# Shaping a minibinder against elongation factor 1-beta

Our target is elongation factor 1-beta from the TACK group.

Target sequence: MDKMARLIVTVKIMPSDINVNLKDVYEQLKSTLPKEYSVLNYEIVPIAFGLKSLLVNISMPEEKEGGTSELEDIISNMDNVQSVEVLRVSRTF

Starting binder: SNEYDEELERFSDLYEEVKGSKMSKRLKRKLLRMIRKVLRLVRKAKRLKSEKLMKKARAIQKKIFNILVAYVAANQ

Folding the sequences together gives this model.
Amino acid sequence: MDKMARLIVTVKIMPSDINVNLKDVYEQLKSTLPKEYSVLNYEIVPIAFGLKSLLVNISMPEEKEGGTSELEDIISNMDNVQSVEVLRVSRTF
Amino acid sequence: SNEYDEELERFSDLYEEVKGSKMSKRLKRKLLRMIRKVLRLVRKAKRLKSEKLMKKARAIQKKIFNILVAYVAANQ
Repeated sequence: MDKMARLIVTVKIMPSDINVNLKDVYEQLKSTLPKEYSVLNYEIVPIAFGLKSLLVNISMPEEKEGGTSELEDIISNMDNVQSVEVLRVSRTF
Repeated sequence: SNEYDEELERFSDLYEEVKGSKMSKRLKRKLLRMIRKVLRLVRKAKRLKSEKLMKKARAIQKKIFNILVAYVAANQ
């Protein structure tokens, strides 16, 4: 596969507080990521007790050095984010 | 309508969800006590328009949030 191939990375984002507006977190993510990433879509998933998570699908270069490490670091350092977990990495060719 | 009323509704709903949950009796007692304190502080903050009391309530809300996250993670 050549260096133009893309990955779709699904991340699960947990907010830092019950009062966090996850749509605002999604909008901040879109404006924070370097241009090599493309934010495709999101879903807010209720869990229990008013807890919700934010699932986001993100396209990135397959040959990115360090894989998803930079993406995870950027997201985990955003305001109002408690944690990020990579759920899935898929190739798109 | 306003921040106080939104918080009161949220934590009243949370109170009932915890009460009806499968959590242990000990965990329920702990959480319900904390939620009642949040409700008392927010009601007082609303009457007095007190940011200091809201900050106290938010500190307890954060502790409640962390307990709930740990519970959900352990009971998936």

Every structure and binding effect we discuss comes from computer prediction, with nothing measured.

## 1. R10->Q + F11->M + L14->T + S21->F

In the starting binder, our first parent, R10 lies against target I18 and hydrogen-bonds to target N19, while F11 grazes I18. L14 and the loop residue S21 both touch target F49.

This variant is predicted to bind worse. It has no reliable pose, so contacts cannot tell us which substitution matters, and we keep the parent.

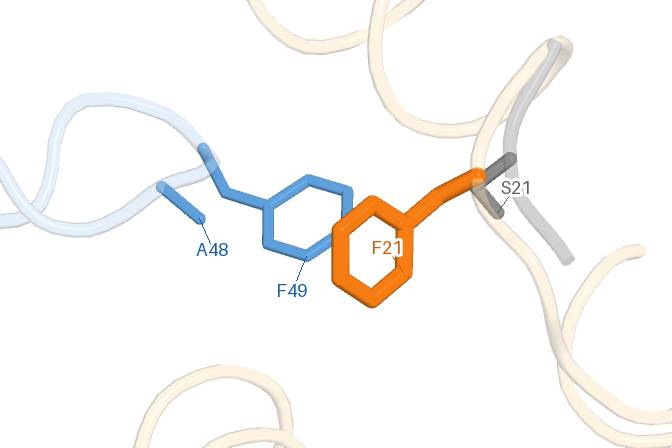
S21->F, overlaid on the parent's pose near target A48 and F49, with the old side chain gray, the new one orange and the target blue. In every panel, a dashed line is a polar contact in that particular model; a bond that most other predictions lack is treated as absent in the text.

## 2. F65->Y + A73->E

Now to helix 3, where F65 rests against target S16, D17, I18 and L51. A73 has no lasting contact.

Predicted affinity rises. Y65 keeps those neighbors and adds contact with target P15, including a backbone hydrogen bond, while binder K62 gains a bond to target Q82. E73 makes no steady contact, so the likelier cause is tyrosine, which adds a hydroxyl without giving up the ring. Both substitutions go forward.

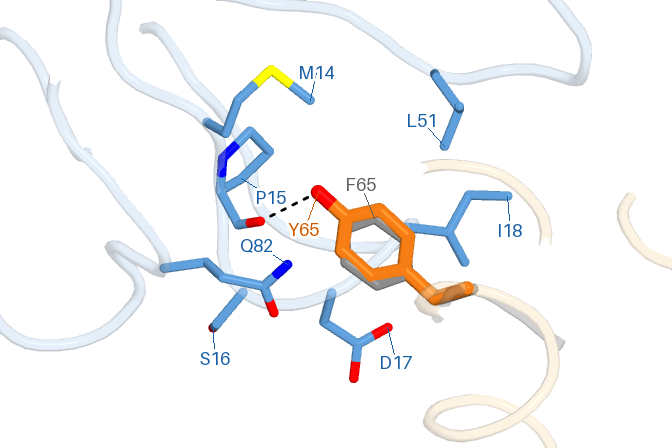
F65->Y beside target P15, S16, D17, I18 and L51.

## 3. E7->R + K62->R

The parent's E7 hydrogen-bonds to target N19, and K62 bonds to target Q82 and the backbone of S16.

The pair is predicted to be tolerated, with no real gain. R7 only brushes target N19, and R62 only brushes S16 and D17, suggesting that the lost bonds are dispensable here. The parent stays.

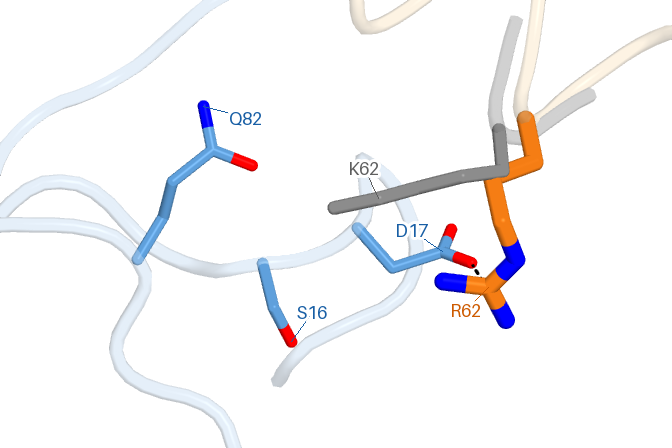
K62->R near target S16, D17 and Q82.

## 4. E17->V + V18->T + S21->K + Y65->H

Binder E17, V18 and S21 gather around target F49, with E17 also bonding to its backbone. Y65 covers target P15 through I18, along with L51.

The predicted effect is strongly negative, and no trustworthy pose emerges. Disturbing both patches at once may be too much, but we cannot single out a substitution.

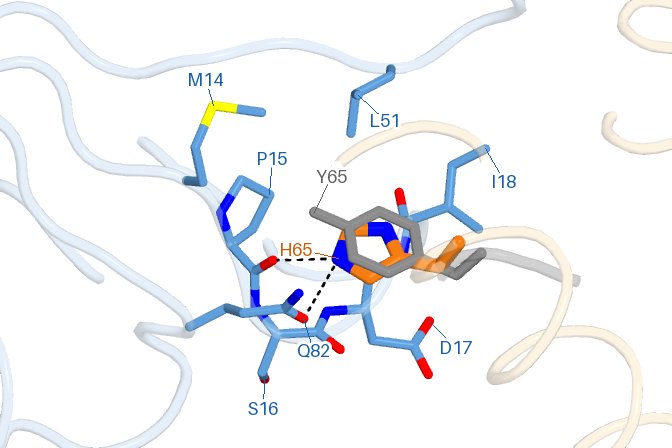
Y65->H with target P15 through I18 and L51.

## 5. R10->E + L68->M

R10 meets target I18 and N19, while L68 sits against the hydrophobic target pair F49 and L51.

Predicted affinity falls sharply. E10 barely reaches its old partners, binder E7 loses its bond to target N19, and Y65 no longer lies against target P15. M68 keeps leucine's neighbors. The charge reversal near the target's acidic D17 could be responsible, as could methionine's different shape.

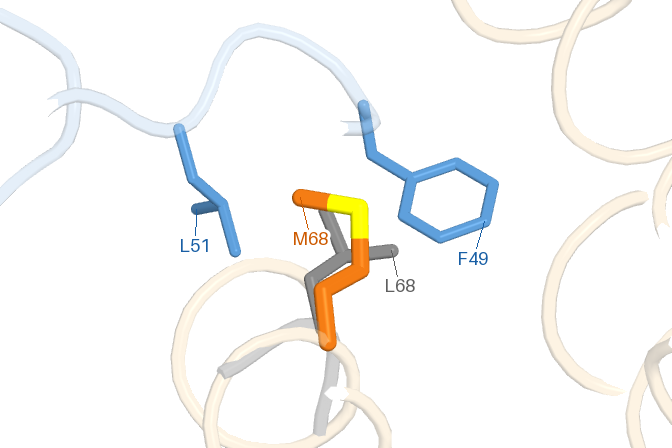
L68->M beside target F49 and L51.

## 6. L14->G + E17->Q

Both of these helix 1 residues touch target F49, and E17 hydrogen-bonds to its backbone.

The combination is predicted to be very damaging. Notice that Q17 preserves glutamate's contacts, whereas G14 loses touch with the target. Glycine is therefore the stronger suspect: it removes hydrophobic cover from the target's ring and tends to destabilize a helix.

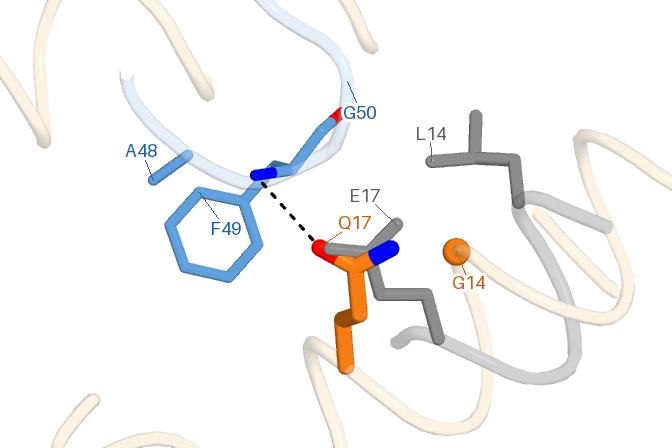
L14->G + E17->Q around target A48, F49 and G50.

## 7. E17->W + N66->Q

Again we start from E17 holding target F49. On helix 3, N66 just grazes target Q82.

This variant is predicted to bind much worse. W17 turns up at target M14, D17, I18 and L51, bonding to the backbone of P15. Q66 has no steady partner, and binder E7 and K62 lose their hydrogen bonds. The bulky tryptophan probably pushes the binder into a different, poorer pose.

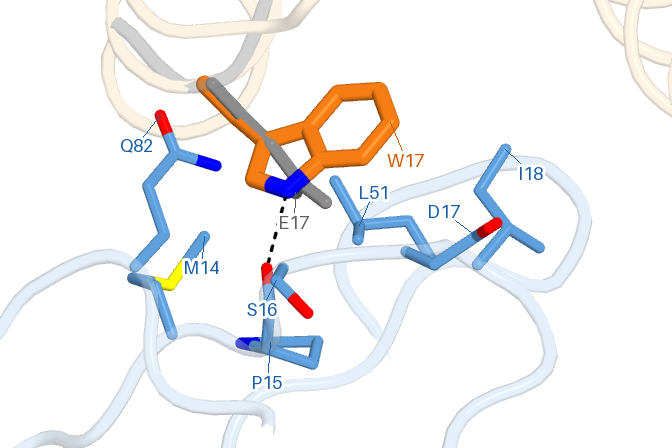
E17->W near target M14, P15, D17, I18 and L51, with the parent overlaid on the new pose.

## 8. L14->Y + Y65->M

L14 leans on target F49, and Y65 supplies both a ring against the target's P15 to I18 stretch and a bond to its backbone.

The exchange is computed to be highly unfavorable, leaving the pose uncertain. Methionine offers neither ring nor hydroxyl, and tyrosine may crowd position 14, though both explanations are guesses.

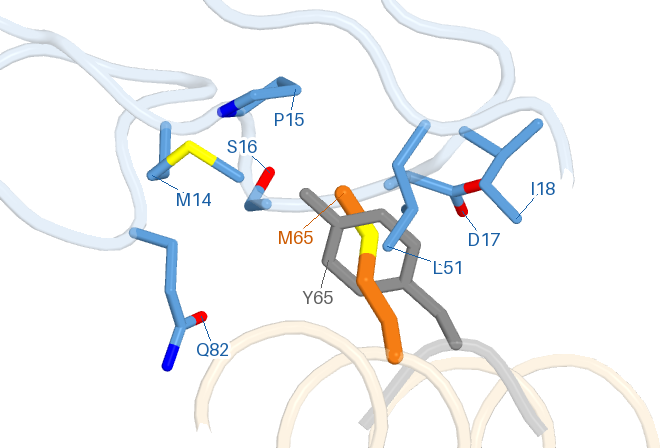
Y65->M beside target P15 through I18 and L51.

## 9. E7->A + R10->E + E17->I + Y65->R

All these parent residues make hydrogen bonds: E7 and R10 to target N19, E17 to the backbone of target F49, and Y65 to that of target P15.

Predicted affinity falls steeply, and no dependable pose remains to inspect. Plausibly, too many anchors are replaced together.

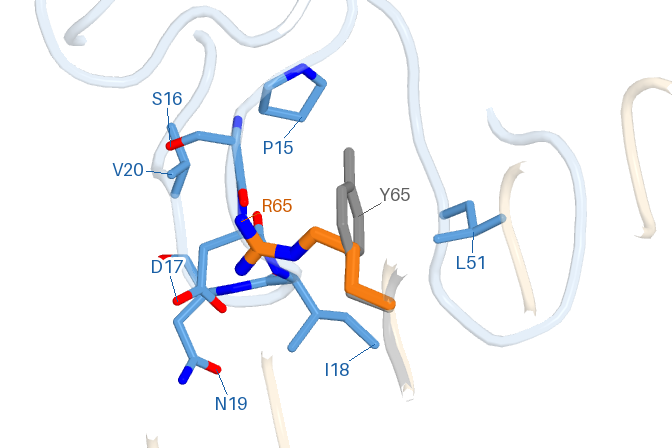
Y65->R, overlaid on the parent's pose near target P15 through V20 and L51.

## 10. K62->H + Y71->F

K62 bonds to target S16 and Q82, and Y71 lies against target F49.

Predicted binding is essentially unchanged. H62 finds a different hydrogen bond, to target D17, and F71 still meets F49. Position 62 seems adaptable, and the hydroxyl at 71 seems unnecessary. We stay with the parent.

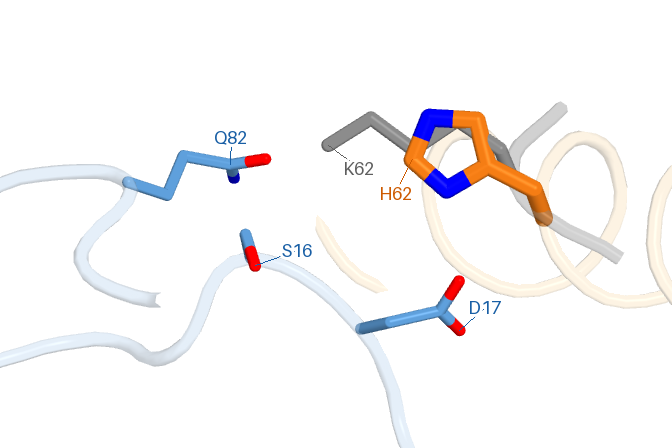
K62->H near target S16, D17 and Q82.

## 11. R10->Y + E17->A + Y65->L + Q76->S

R10, E17 and Y65 bond to target N19, F49 and P15, respectively. The terminal Q76 lightly touches target K12.

Here the predicted effect is heavily negative. Y10 stays by target I18 and bonds to the F49 backbone, which A17 no longer does. L65 gives up target P15 and I18, and S76 has no stable contact. Binder K62 also loses its bonds, and V69 leaves target L51, so smaller side chains may be loosening the whole interface.

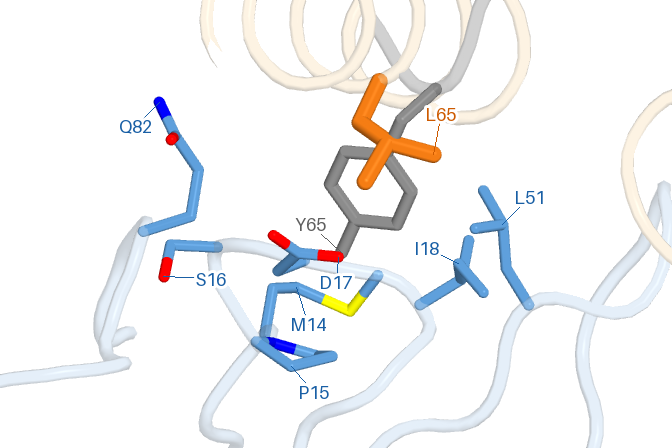
Y65->L beside target P15 through I18 and L51.

## 12. E7->Y + L14->F + E17->D + Y71->W

E7 bonds to target N19. The other three residues surround target F49, with E17 reaching its backbone.

The set is predicted to be severely damaging. F14, D17 and W71 of the binder all still touch target F49, but the backbone bond is gone and binder V72 loses that ring. Y7 has no steady contact. Aspartate may be too short, and the larger aromatics may crowd the site.

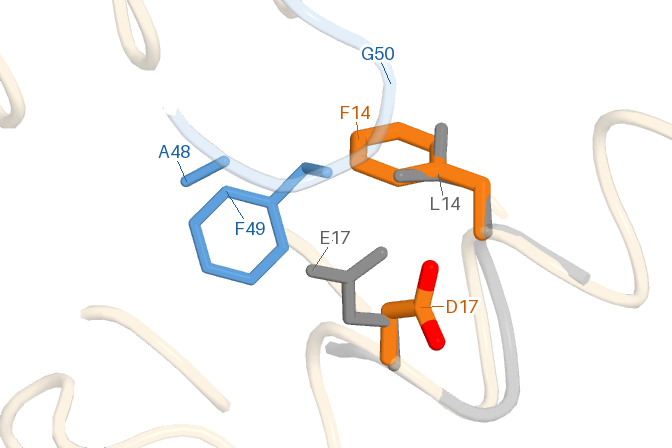
L14->F + E17->D around target A48, F49 and G50.

## 13. N66->D + V72->Y

N66 barely reaches target Q82, while V72 sits against target I47, F49 and L51.

This pair is predicted to be advantageous. D66 hydrogen-bonds to target Q82. Y72 bonds to target K12 and lies against M14 and I47, although binder E7 loses its bond to target N19. Both new side chains plausibly help by extending the grip onto the target's strands, and this becomes our parent.

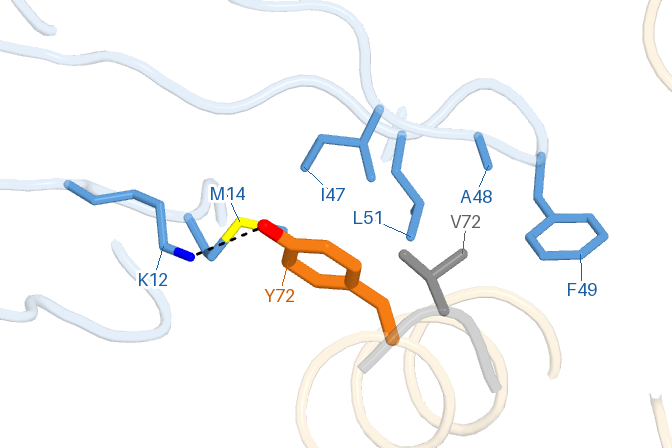
V72->Y among target K12, M14, I47, F49 and L51.

## 14. R10->Q + Q61->V + K62->Q + Y65->T

In this parent, R10 touches target I18 and Q61 grazes target N19. K62 bonds to target S16 and Q82, and Y65 to target P15.

The variant is predicted to bind far worse, despite some new contacts. Q10 and binder E7 bond to target N19, binder F11 meets target I18, and Q62 touches target D17, while V61 remains peripheral. T65 bonds to the target's I18 backbone but abandons P15 and L51, and binder L68 also loses L51. Uncovering that hydrophobic target residue may outweigh the gains.

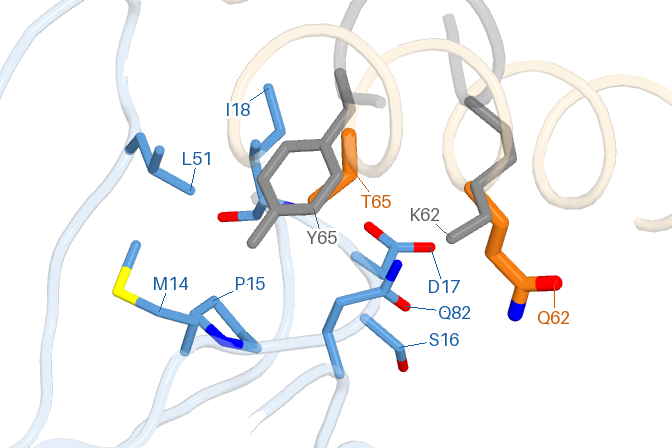
K62->Q + Y65->T near target P15 through I18, L51 and Q82.

## 15. E7->Y + R26->K

E7 now only skims target N19, and R26, on helix 2, has no regular target contact.

The predicted effect is neutral. Y7 skims the same residue and K26 remains uninvolved, as we might expect away from the main interface. Neither is kept.

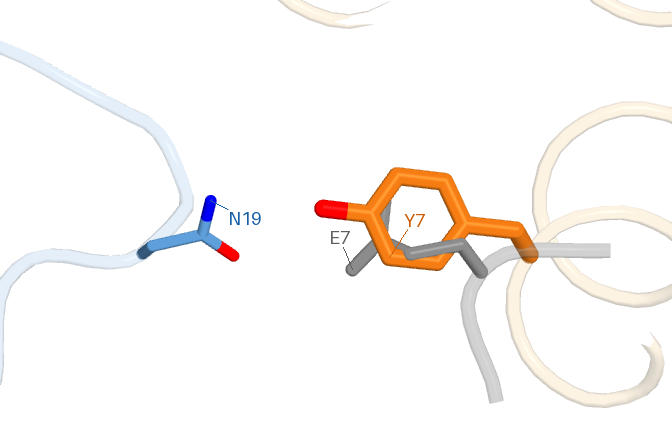
E7->Y near target N19.

## 16. K62->R + L68->M

K62 bonds to target S16 and Q82, and L68 lies against target F49 and L51.

Predicted affinity falls a long way, even though R62 forms a salt bridge with target D17 and M68 keeps leucine's partners. Arginine at 62 was tolerated in variant 3, on an earlier parent, whereas both variants carrying M68 fare badly. That points toward a need for leucine's branched shape, though the contacts do not show why.

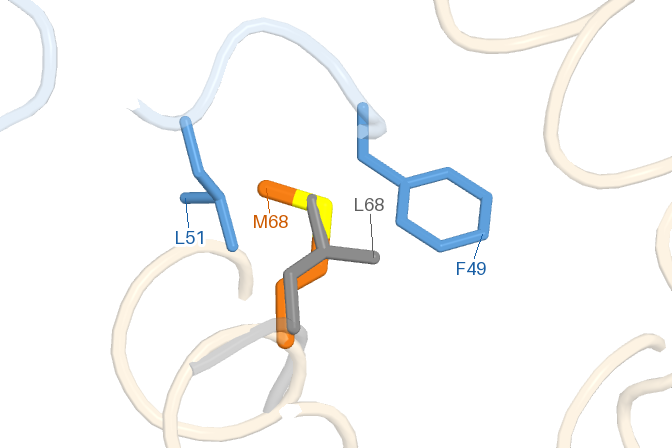
L68->M against target F49 and L51.

## 17. E7->Y + K25->S + A57->V + Y71->R

E7 grazes target N19, K25 and A57 have no steady target contacts, and Y71 rests on target F49.

Together these are computed to be favorable. Y7 still grazes target N19, S25 and V57 stay uninvolved, and R71 barely touches target F49. Elsewhere, binder Q61 gains a hydrogen bond to target D17, while R10 loses target I18. The contacts do not clearly explain the gain, and all four substitutions carry forward.

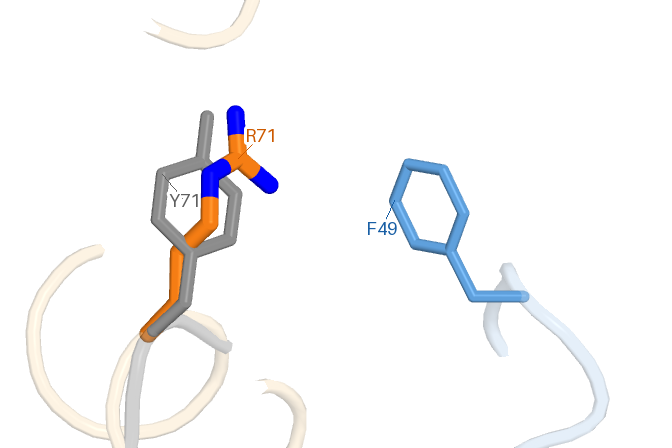
Y71->R beside target F49.

## What this target asks of a binder

Variant 17 is our best design overall, combining its own substitutions with those of variants 2 and 13. It has a confidently modelled interface and is predicted to bind far better than the start.

Final binder: SNEYDEYLERFSDLYEEVKGSKMSSRLKRKLLRMIRKVLRLVRKAKRLKSEKLMKKVRAIQKKIYDILVARYEANQ

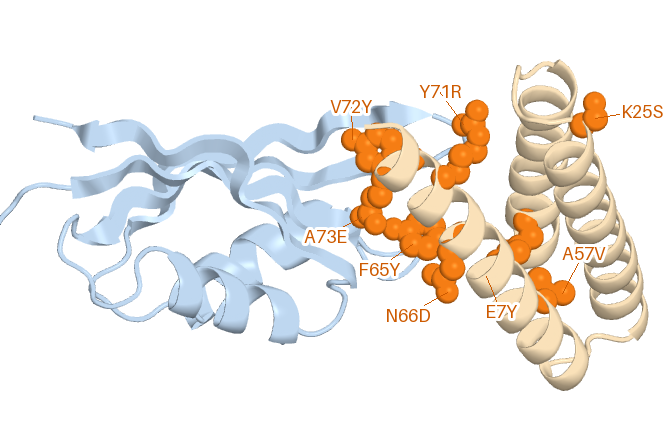
The final complex, with the target pale blue, the binder pale orange and the side chains changed from the start as orange spheres.

The predictions favor a close-fitting enclosure for target F49, made by binder L14, E17, V18, S21, M23 and L68, with L68 and V69 covering target L51. Leucine appears to suit positions 14 and 68, and position 17 seems to need a polar side chain long enough to reach the F49 backbone.

They also favor tyrosines that combine packing with a hydrogen bond: Y65 at the target's P15 to I18 stretch, and Y72 at target K12, M14 and I47. Around these lies a polar rim, where binder R10, Q61, K62, D66, E73 and Q76 bond to target N19, D17, S16, Q82, S83 and K12.

Positions 7, 62 and 71 allow some variety. The predictions argue against replacing Y65, changing the size of L14 or E17, or placing glutamate at 10 or methionine at 68, with the caution that each was tried only alongside other substitutions.